# Reading a nanobody interface through its substitutions

The target was a Rieske domain-containing protein from Flavobacteriales, possibly a single domain of it, and the binder was a 118-residue nanobody.

Target sequence: MLALIFGNLKSFRGWKLLVFFSTIHLLLSNCKASEQHMVPNVVVDELIYLNLPSSAPLQSPGGWIYHPGGFRGLLIYRAFFNGNADDFRAFDRTCPNHVNQSCGRVSVLTDNVMTACECDSALFVLFDGTPAAGNRSQPLRQYRVQFFGNSIRVFN

Starting nanobody: EVQLVESGGGLVQPGGSLTLSCAASGFTLSGYHMAWYRQAPGKKRELVAGINSGSSQAYMDSVKGRFTISRDNAKNSVYLQMNSLRAEDTAVYYCAANSPDSPTGNYWGQGTLVTVSS

Predicted structure:
């Protein structure tokens, strides 16, 4: 009994440290995403037919289009060609730091990889809308996508 | 016919400087977002720096503080001043233009080689 208690002393102290770090980790992993997105959450419910000429870029992985809707237009990107909704990303074109300015719209750069704000050239990654190169903005506002084979629904 | 023509590439020692130029013809670059890209051997082409029509600039972290992009709309040209050059800056450098209003009318230059070696 005594040897069992002393034999586990390192393990017992290590276990208390693990429980302590696990408890701290749980508290820290309760990350508060309470900050509201700066881009207004306007109603979006757009049906986009993939077989139209205007949607031709969405017939290939890496393709994208601009489309009316949202606060300052939609940016629709097809990252994959697996034939489901997860192929697609849909963003509002509004730069989160320039909501109140008419230039506050992103444009896709010639590499089809980055977007840049028309106000200040701040960069966002087309793949997931995240800021790049020290851009301290919120990500682009993202919308949900449903896939119906020959069409997608972009909505919030 | 639309062209972007880069010039000013060459061989330079580490710590040295080069100025790249990009001359546009067949269109007026003043309304365009202009950018420099580079492609090192065996790597994907990557953005280096961008400048919008209002002359606001953005830089990738690898070049901040060392490179400066500028535009001269009167000369229909864009420049890249490269200072404190390093071996990892060795690449073909490309000028590019994109329109904020349309996916058509985006243009690439032919590239100019920059080699940084002792």
């Amino acid at each position: 009994m005594l040897a069992l208690i002393f034999g586990n002393l390192k393990s017992f102290r290590g276990w208390k440290l693990l429980v302590f770090f696990s408890t701290i980790h749980l508290l820290l992993s309760n990350c508060k995403a309470s900050e509201q997105h700066m881009v207004p959450n306007v109603v979006v419910d757009e049906l986009i037919y993939l077989n139209l000429p205007s949607s031709a870029p969405l017939q290939s992985p890496g393709g994208w289009i601009y489309h009316p809707g949202g606060f300052r237009g939609l940016l629709i990107y097809r990252a994959f060609f697996n034939g489901n909704a997860d192929d697609f990303r849909a963003f509002d074109r509004t730069c989160p730091n320039h909501v109140n300015q008419s230039c506050g719209r992103v444009s896709v750069l010639t590499d089809n990889v980055m977007t840049a704000c028309e106000c200040d050239s701040a960069l966002f990654v087309l793949f997931d809308g995240t800021p790049a190169a020290g851009n301290r903005s919120q990500p682009l506002r993202q919308y949900r996508v449903q896939f119906f084979g020959n069409s997608i629904r972009v909505f919030n | 016919e639309v062209q972007l023509v880069e010039s000013g590439g060459g061989l330079v020692q580490p710590g040295g400087s080069l100025t790249l130029s990009c001359a546009a013809s067949g269109f007026t670059l003043s309304g365009y977002h202009m950018a420099w890209y580079r492609q090192a051997p065996g790597k994907k082409r990557e953005l280096v720096a961008g400048i919008n029509s209002g002359s606001s600039q953005a830089y990738m972290d690898s070049v901040k503080g060392r490179f400066t992009i500028s535009r001269d709309n009167a000369k229909n040209s864009v420049y890249l001043q490269m200072n404190s050059l390093r071996a990892e800056d060795t690449a073909v450098y490309y000028c590019a233009a994109n329109s904020p209003d349309s996916p058509t009318g985006n243009y690439w230059g032919q590239g100019t080689l920059v080699t940084v070696s002792s």

The target's site combined strand residues, including Trp64, Tyr66, Ser107, Val108, Ala116 and Ser121, with loops carrying Arg93, Arg105, Leu109 to Asp111, and Glu118 to Asp120. The nanobody met it with all three CDR loops and part of its framework. Numbering is sequential along each chain and follows no antibody scheme.

All structures and binding outcomes here were computed rather than measured. Each candidate was compared with the parent sequence, meaning the best design up to that point.

## Q57A

In the Q57A variant, the predicted interaction with the target was strengthened. Gln57, in CDR2, had only grazed the target's Asp120 and Ser121, and alanine did the same, while the binder's Met60 lost its packing against target Ala133. These contacts did not explain the gain, though the long polar side chain was apparently dispensable. Q57A was carried forward.

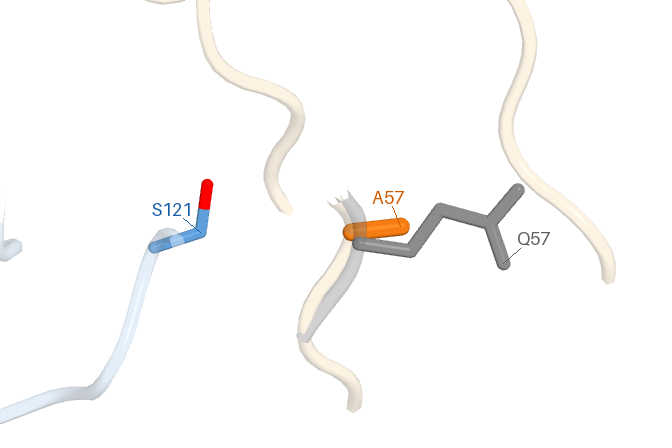
Q57A beside target Ser121, with the old side chain in gray, the new one in orange and the target in blue. Only one of the repeated predictions is pictured each time, with dashes for its possible hydrogen bonds; a bond that most other predictions lack is treated as absent in the text.

## N106S

The next candidate, N106S, was predicted to bind more loosely than the parent sequence. Asn106 in CDR3 had rested against the target's Thr110, which the shorter serine hardly reached. The lost packing was the likely cost, and asparagine stayed.

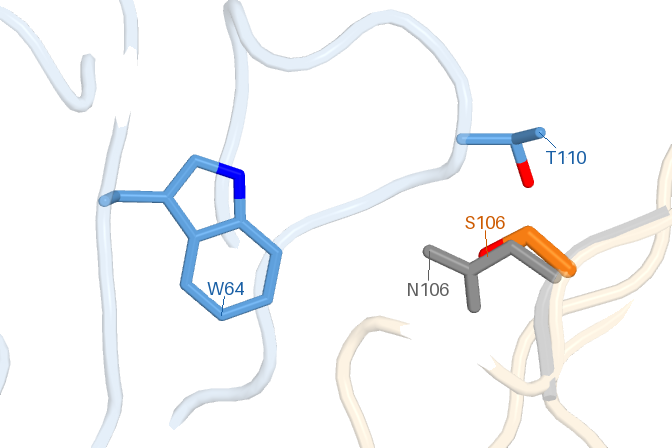
N106S with target Trp64 and Thr110.

## A96R

The modelled complex bearing A96R was far looser than that of the parent sequence. Ala96, at the base of CDR3, had packed its methyl group against the target's Thr110. The variant could not be placed reliably on the target, plausibly because a long, charged arginine did not fit such a close contact. Alanine was retained.

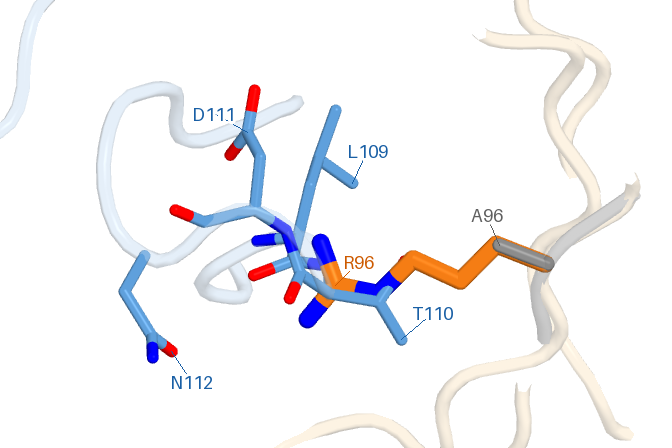
A96R overlaid on the parent's pose, with target Leu109, Thr110, Asp111 and Asn112.

## A97E

The A97E variant was a much weaker predicted binder than the parent sequence. Ala97 in CDR3 had made only glancing contact with the target's Thr110, yet glutamate left the binding geometry uncertain. Its bulk or charge may have disturbed the base of the loop, and it was dropped.

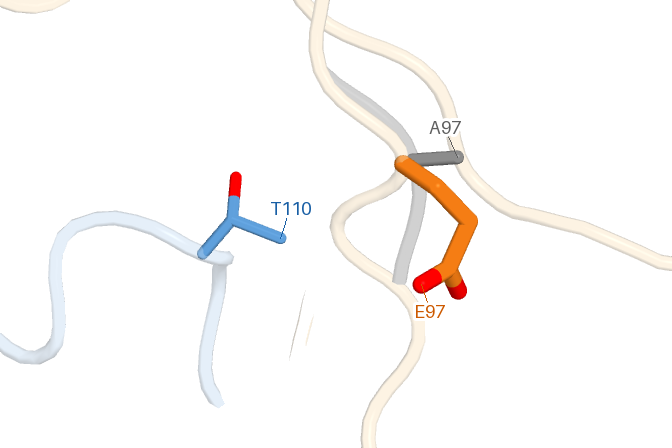
A97E overlaid on the parent's pose, near target Thr110.

## N98Y

With N98Y, the computed interaction was greatly weakened. Asn98 in CDR3 had hydrogen-bonded to the backbone of target Val108 and packed against target Leu109. Tyrosine yielded no dependable pose. A bond to backbone demands a precise distance and angle, which a large ring probably could not reproduce, so the parent sequence stood.

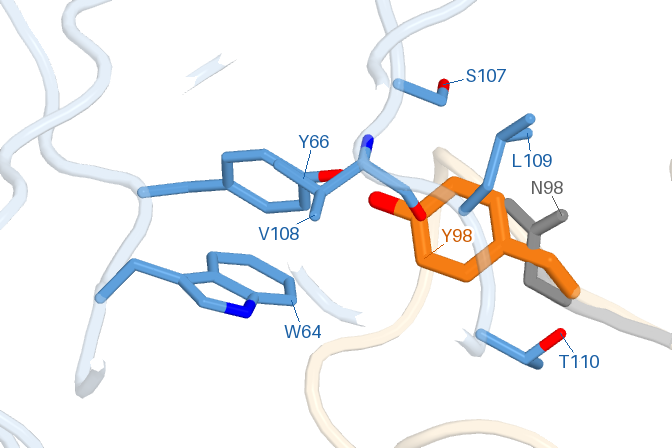
N98Y overlaid on the parent's pose, with target Trp64, Tyr66 and Ser107 to Thr110.

## G105K

G105K produced a tighter predicted binder than the parent sequence. Neither glycine nor lysine at this CDR3 position kept a consistent contact with the target, so the contacts offered no explanation. Replacing glycine restricts backbone freedom and might have steadied the loop. Lys105 joined Ala57 in the parent sequence.

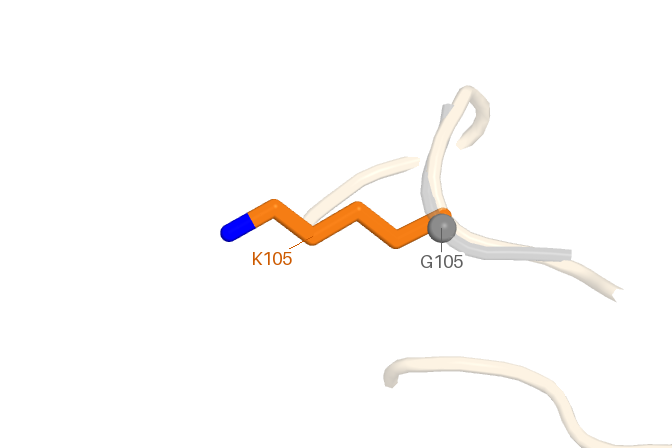
G105K, with no target residue close enough to be drawn.

## N98H

The complex carrying N98H was expected to be far looser than the parent's. By then the binder's Asn98 also hydrogen-bonded to target Ser107, in addition to its contacts with Val108 and Leu109. Histidine gave no trustworthy pose and was discarded. Since both histidine and tyrosine can form hydrogen bonds, the position seemed to need the size and geometry of asparagine's amide.

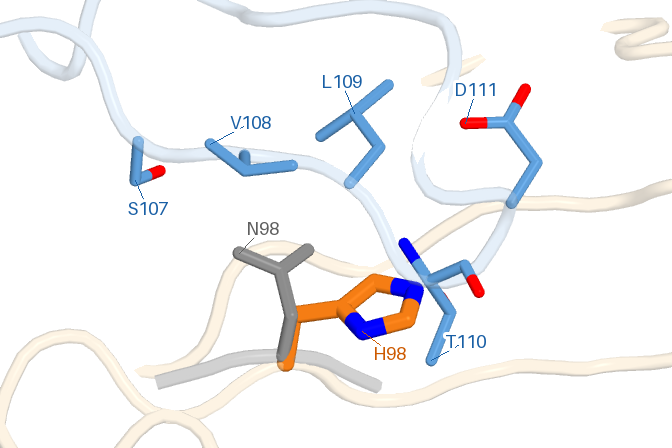
N98H overlaid on the parent's pose, along target Ser107 to Asp111.

## I51H

The I51H variant was predicted to be a far weaker binder than the parent sequence. Ile51 in CDR2 had only brushed the target's Ser121, and the histidine variant had no well-defined placement. This residue commonly faces a nanobody's core, so a polar ring may have unsettled the support for CDR2. Isoleucine remained.

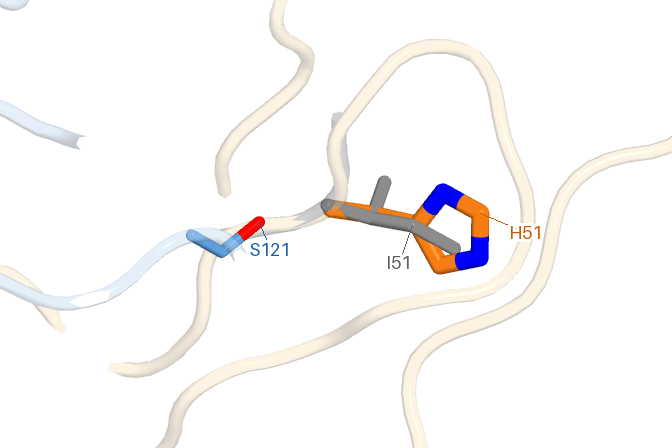
I51H near target Ser121.

## H33S

In the H33S variant, the modelled interaction was sharply weakened. His33 in CDR1 had laid its ring against the target's Leu109 and Ala116. Serine, which gave no reliable complex, was probably too small to cover that nonpolar patch, and it was not kept.

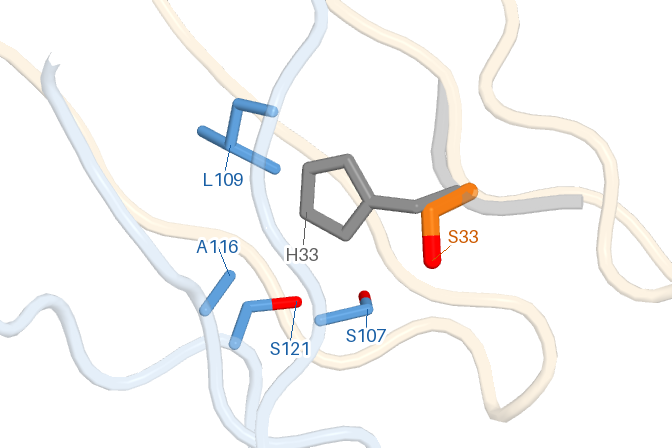
H33S overlaid on the parent's pose, with target Ser107, Leu109, Ala116 and Ser121.

## A97L

A97L gave a much looser predicted binder than the parent sequence. The light touch of the binder's Ala97 on target Thr110 gave way to an uncertain pose. Because neutral leucine fared poorly as well as charged glutamate, size looked like the shared problem. Alanine stayed.

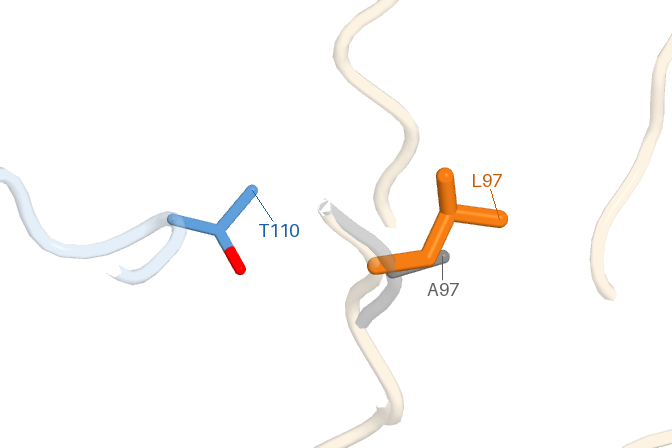
A97L overlaid on the parent's pose, beside target Thr110.

## H33N

The complex with H33N was computed to be far looser than with the parent sequence, and its arrangement was unresolved. Asparagine can mimic some of histidine's hydrogen bonding, but it presumably lacked the broad surface that the binder's His33 offered to target Leu109 and Ala116. The substitution was set aside.

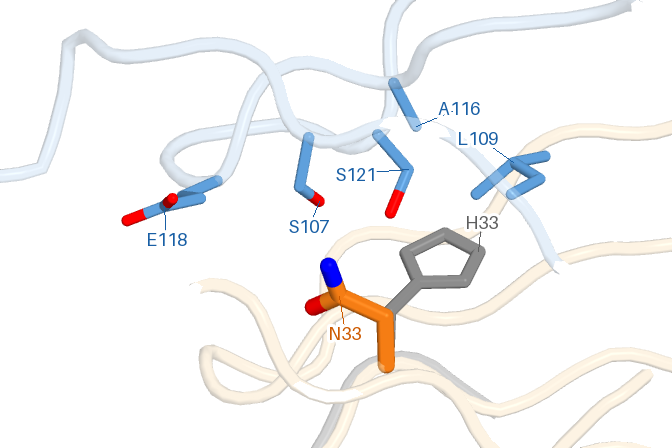
H33N overlaid on the parent's pose, with target Ser107, Leu109, Ala116, Glu118 and Ser121.

## S56T/P103A

The S56T/P103A variant was a stronger predicted binder than the parent sequence. In CDR2, Thr56 kept serine's packing against target Asp120 and its backbone hydrogen bond to target Ser121. In CDR3, Ala103 sat against the target's aromatic Trp64 and Tyr66, as proline had.

Elsewhere, the binder's Ala97 gained a backbone hydrogen bond to target Thr110 and its Trp108 picked up packing against target Asp111, while its Ala58 lost contact with target Leu123. This suggested a small shift in seating, but neither substitution could be credited alone. Both were carried forward.

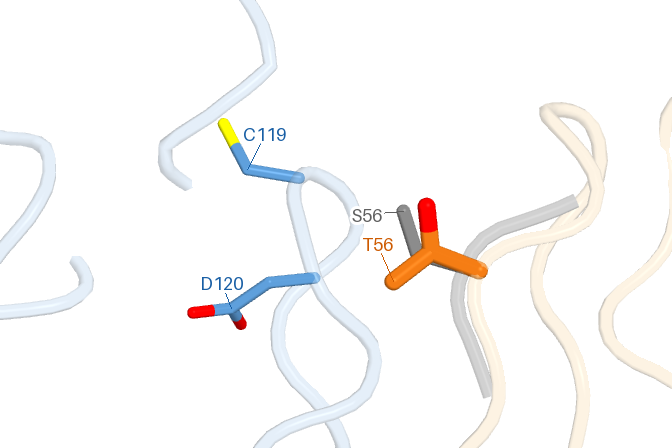
S56T beside target Cys119 and Asp120.

## T56G

With T56G, the predicted interaction was strengthened. The binder's Gly56 gave up threonine's packing against target Asp120 but preserved the backbone hydrogen bond to target Ser121. The main chain thus appeared to matter most here, and glycine may have let the CDR2 turn form with less strain. Gly56 entered the parent sequence.

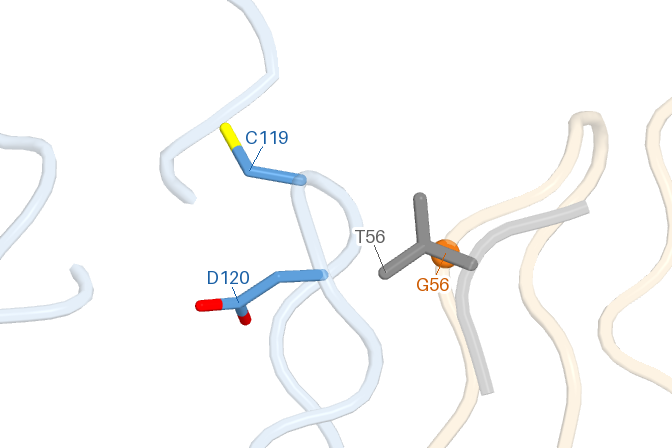
T56G beside target Cys119 and Asp120.

## H33V

The H33V candidate was predicted to bind far more loosely than the parent sequence. The binder's His33 by now hydrogen-bonded to target Ser121 while packing against Leu109 and Ala116. Valine produced no convincing pose, so a nonpolar side chain alone seemed insufficient. Like serine and asparagine, it lacked the ring's reach and flat face, and histidine was retained.

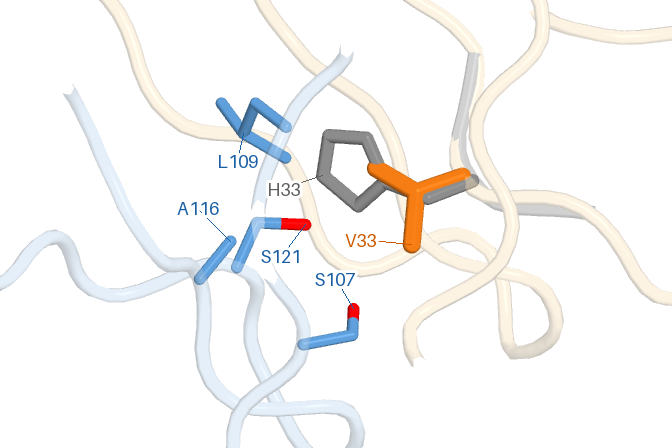
H33V overlaid on the parent's pose, with target Ser107, Leu109, Ala116 and Ser121.

## P100N

The modelled complex bearing P100N was much looser than the parent's. Pro100 in CDR3 had packed against target Glu118 while its backbone hydrogen-bonded to target Arg93 and Arg105. Asparagine left the pose in doubt. Proline's rigid ring probably held that backbone facing the arginines, and it stayed.

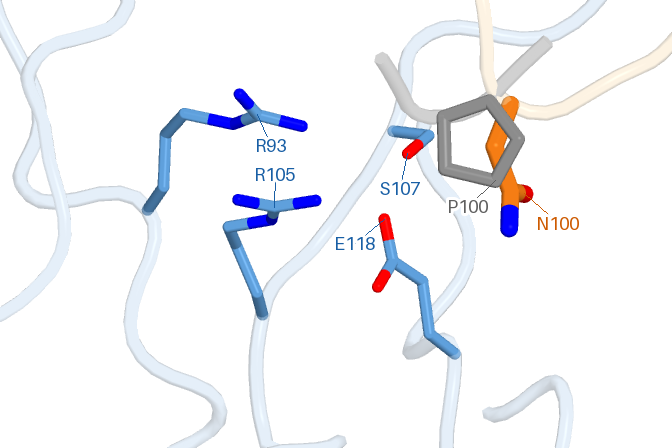
P100N with target Arg93, Arg105, Ser107 and Glu118.

## The resulting design and its interface

The best design overall carried S56G/Q57A/P103A/G105K. It was predicted to bind far better than the starting nanobody, with a confidently modelled interface.

Final sequence: EVQLVESGGGLVQPGGSLTLSCAASGFTLSGYHMAWYRQAPGKKRELVAGINSGSGAAYMDSVKGRFTISRDNAKNSVYLQMNSLRAEDTAVYYCAANSPDSATKNYWGQGTLVTVSS

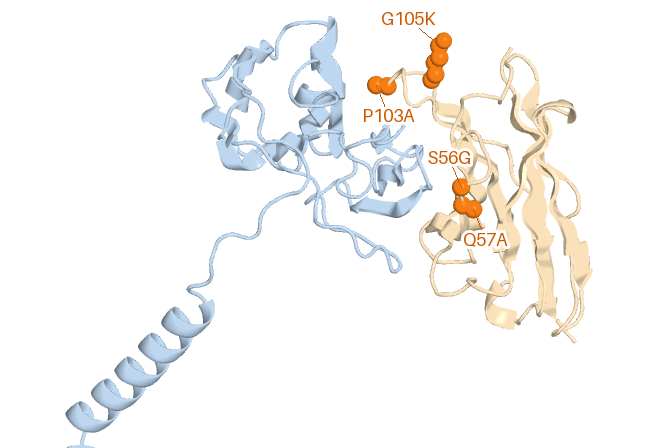
The final complex, with the target in pale blue, the binder in pale orange and the side chains that differ from the start as orange spheres.

The predictions favored a binder built around His33, Asn98 and Pro100. His33 supplied a ring that covered target Leu109 and Ala116 and bonded to Ser121. Asn98 offered a compact amide to target Ser107 and the Val108 backbone, and Pro100 presented a rigid backbone to the target's arginines. The binder's Asp101 formed a salt bridge with target Arg105, its Asn52 bonded to the target's Glu118 and Cys119 backbone, and its framework Tyr37 and Leu47 met target Asp111 and Leu109 respectively, though none of these was varied.

Near target Thr110, the models preferred small alanines at binder positions 96 and 97, and asparagine over serine at 106. In CDR2 they favored hydrophobic Ile51 with minimal side chains at 56 and 57. In CDR3, lysine outranked glycine at 105 without a steady contact, and alanine at 103 was compatible with the target's aromatic pair. The changes to avoid, by these predictions, were added bulk at binder positions 96 to 98, a polar ring at 51, and loss of the rings at 33 and 100.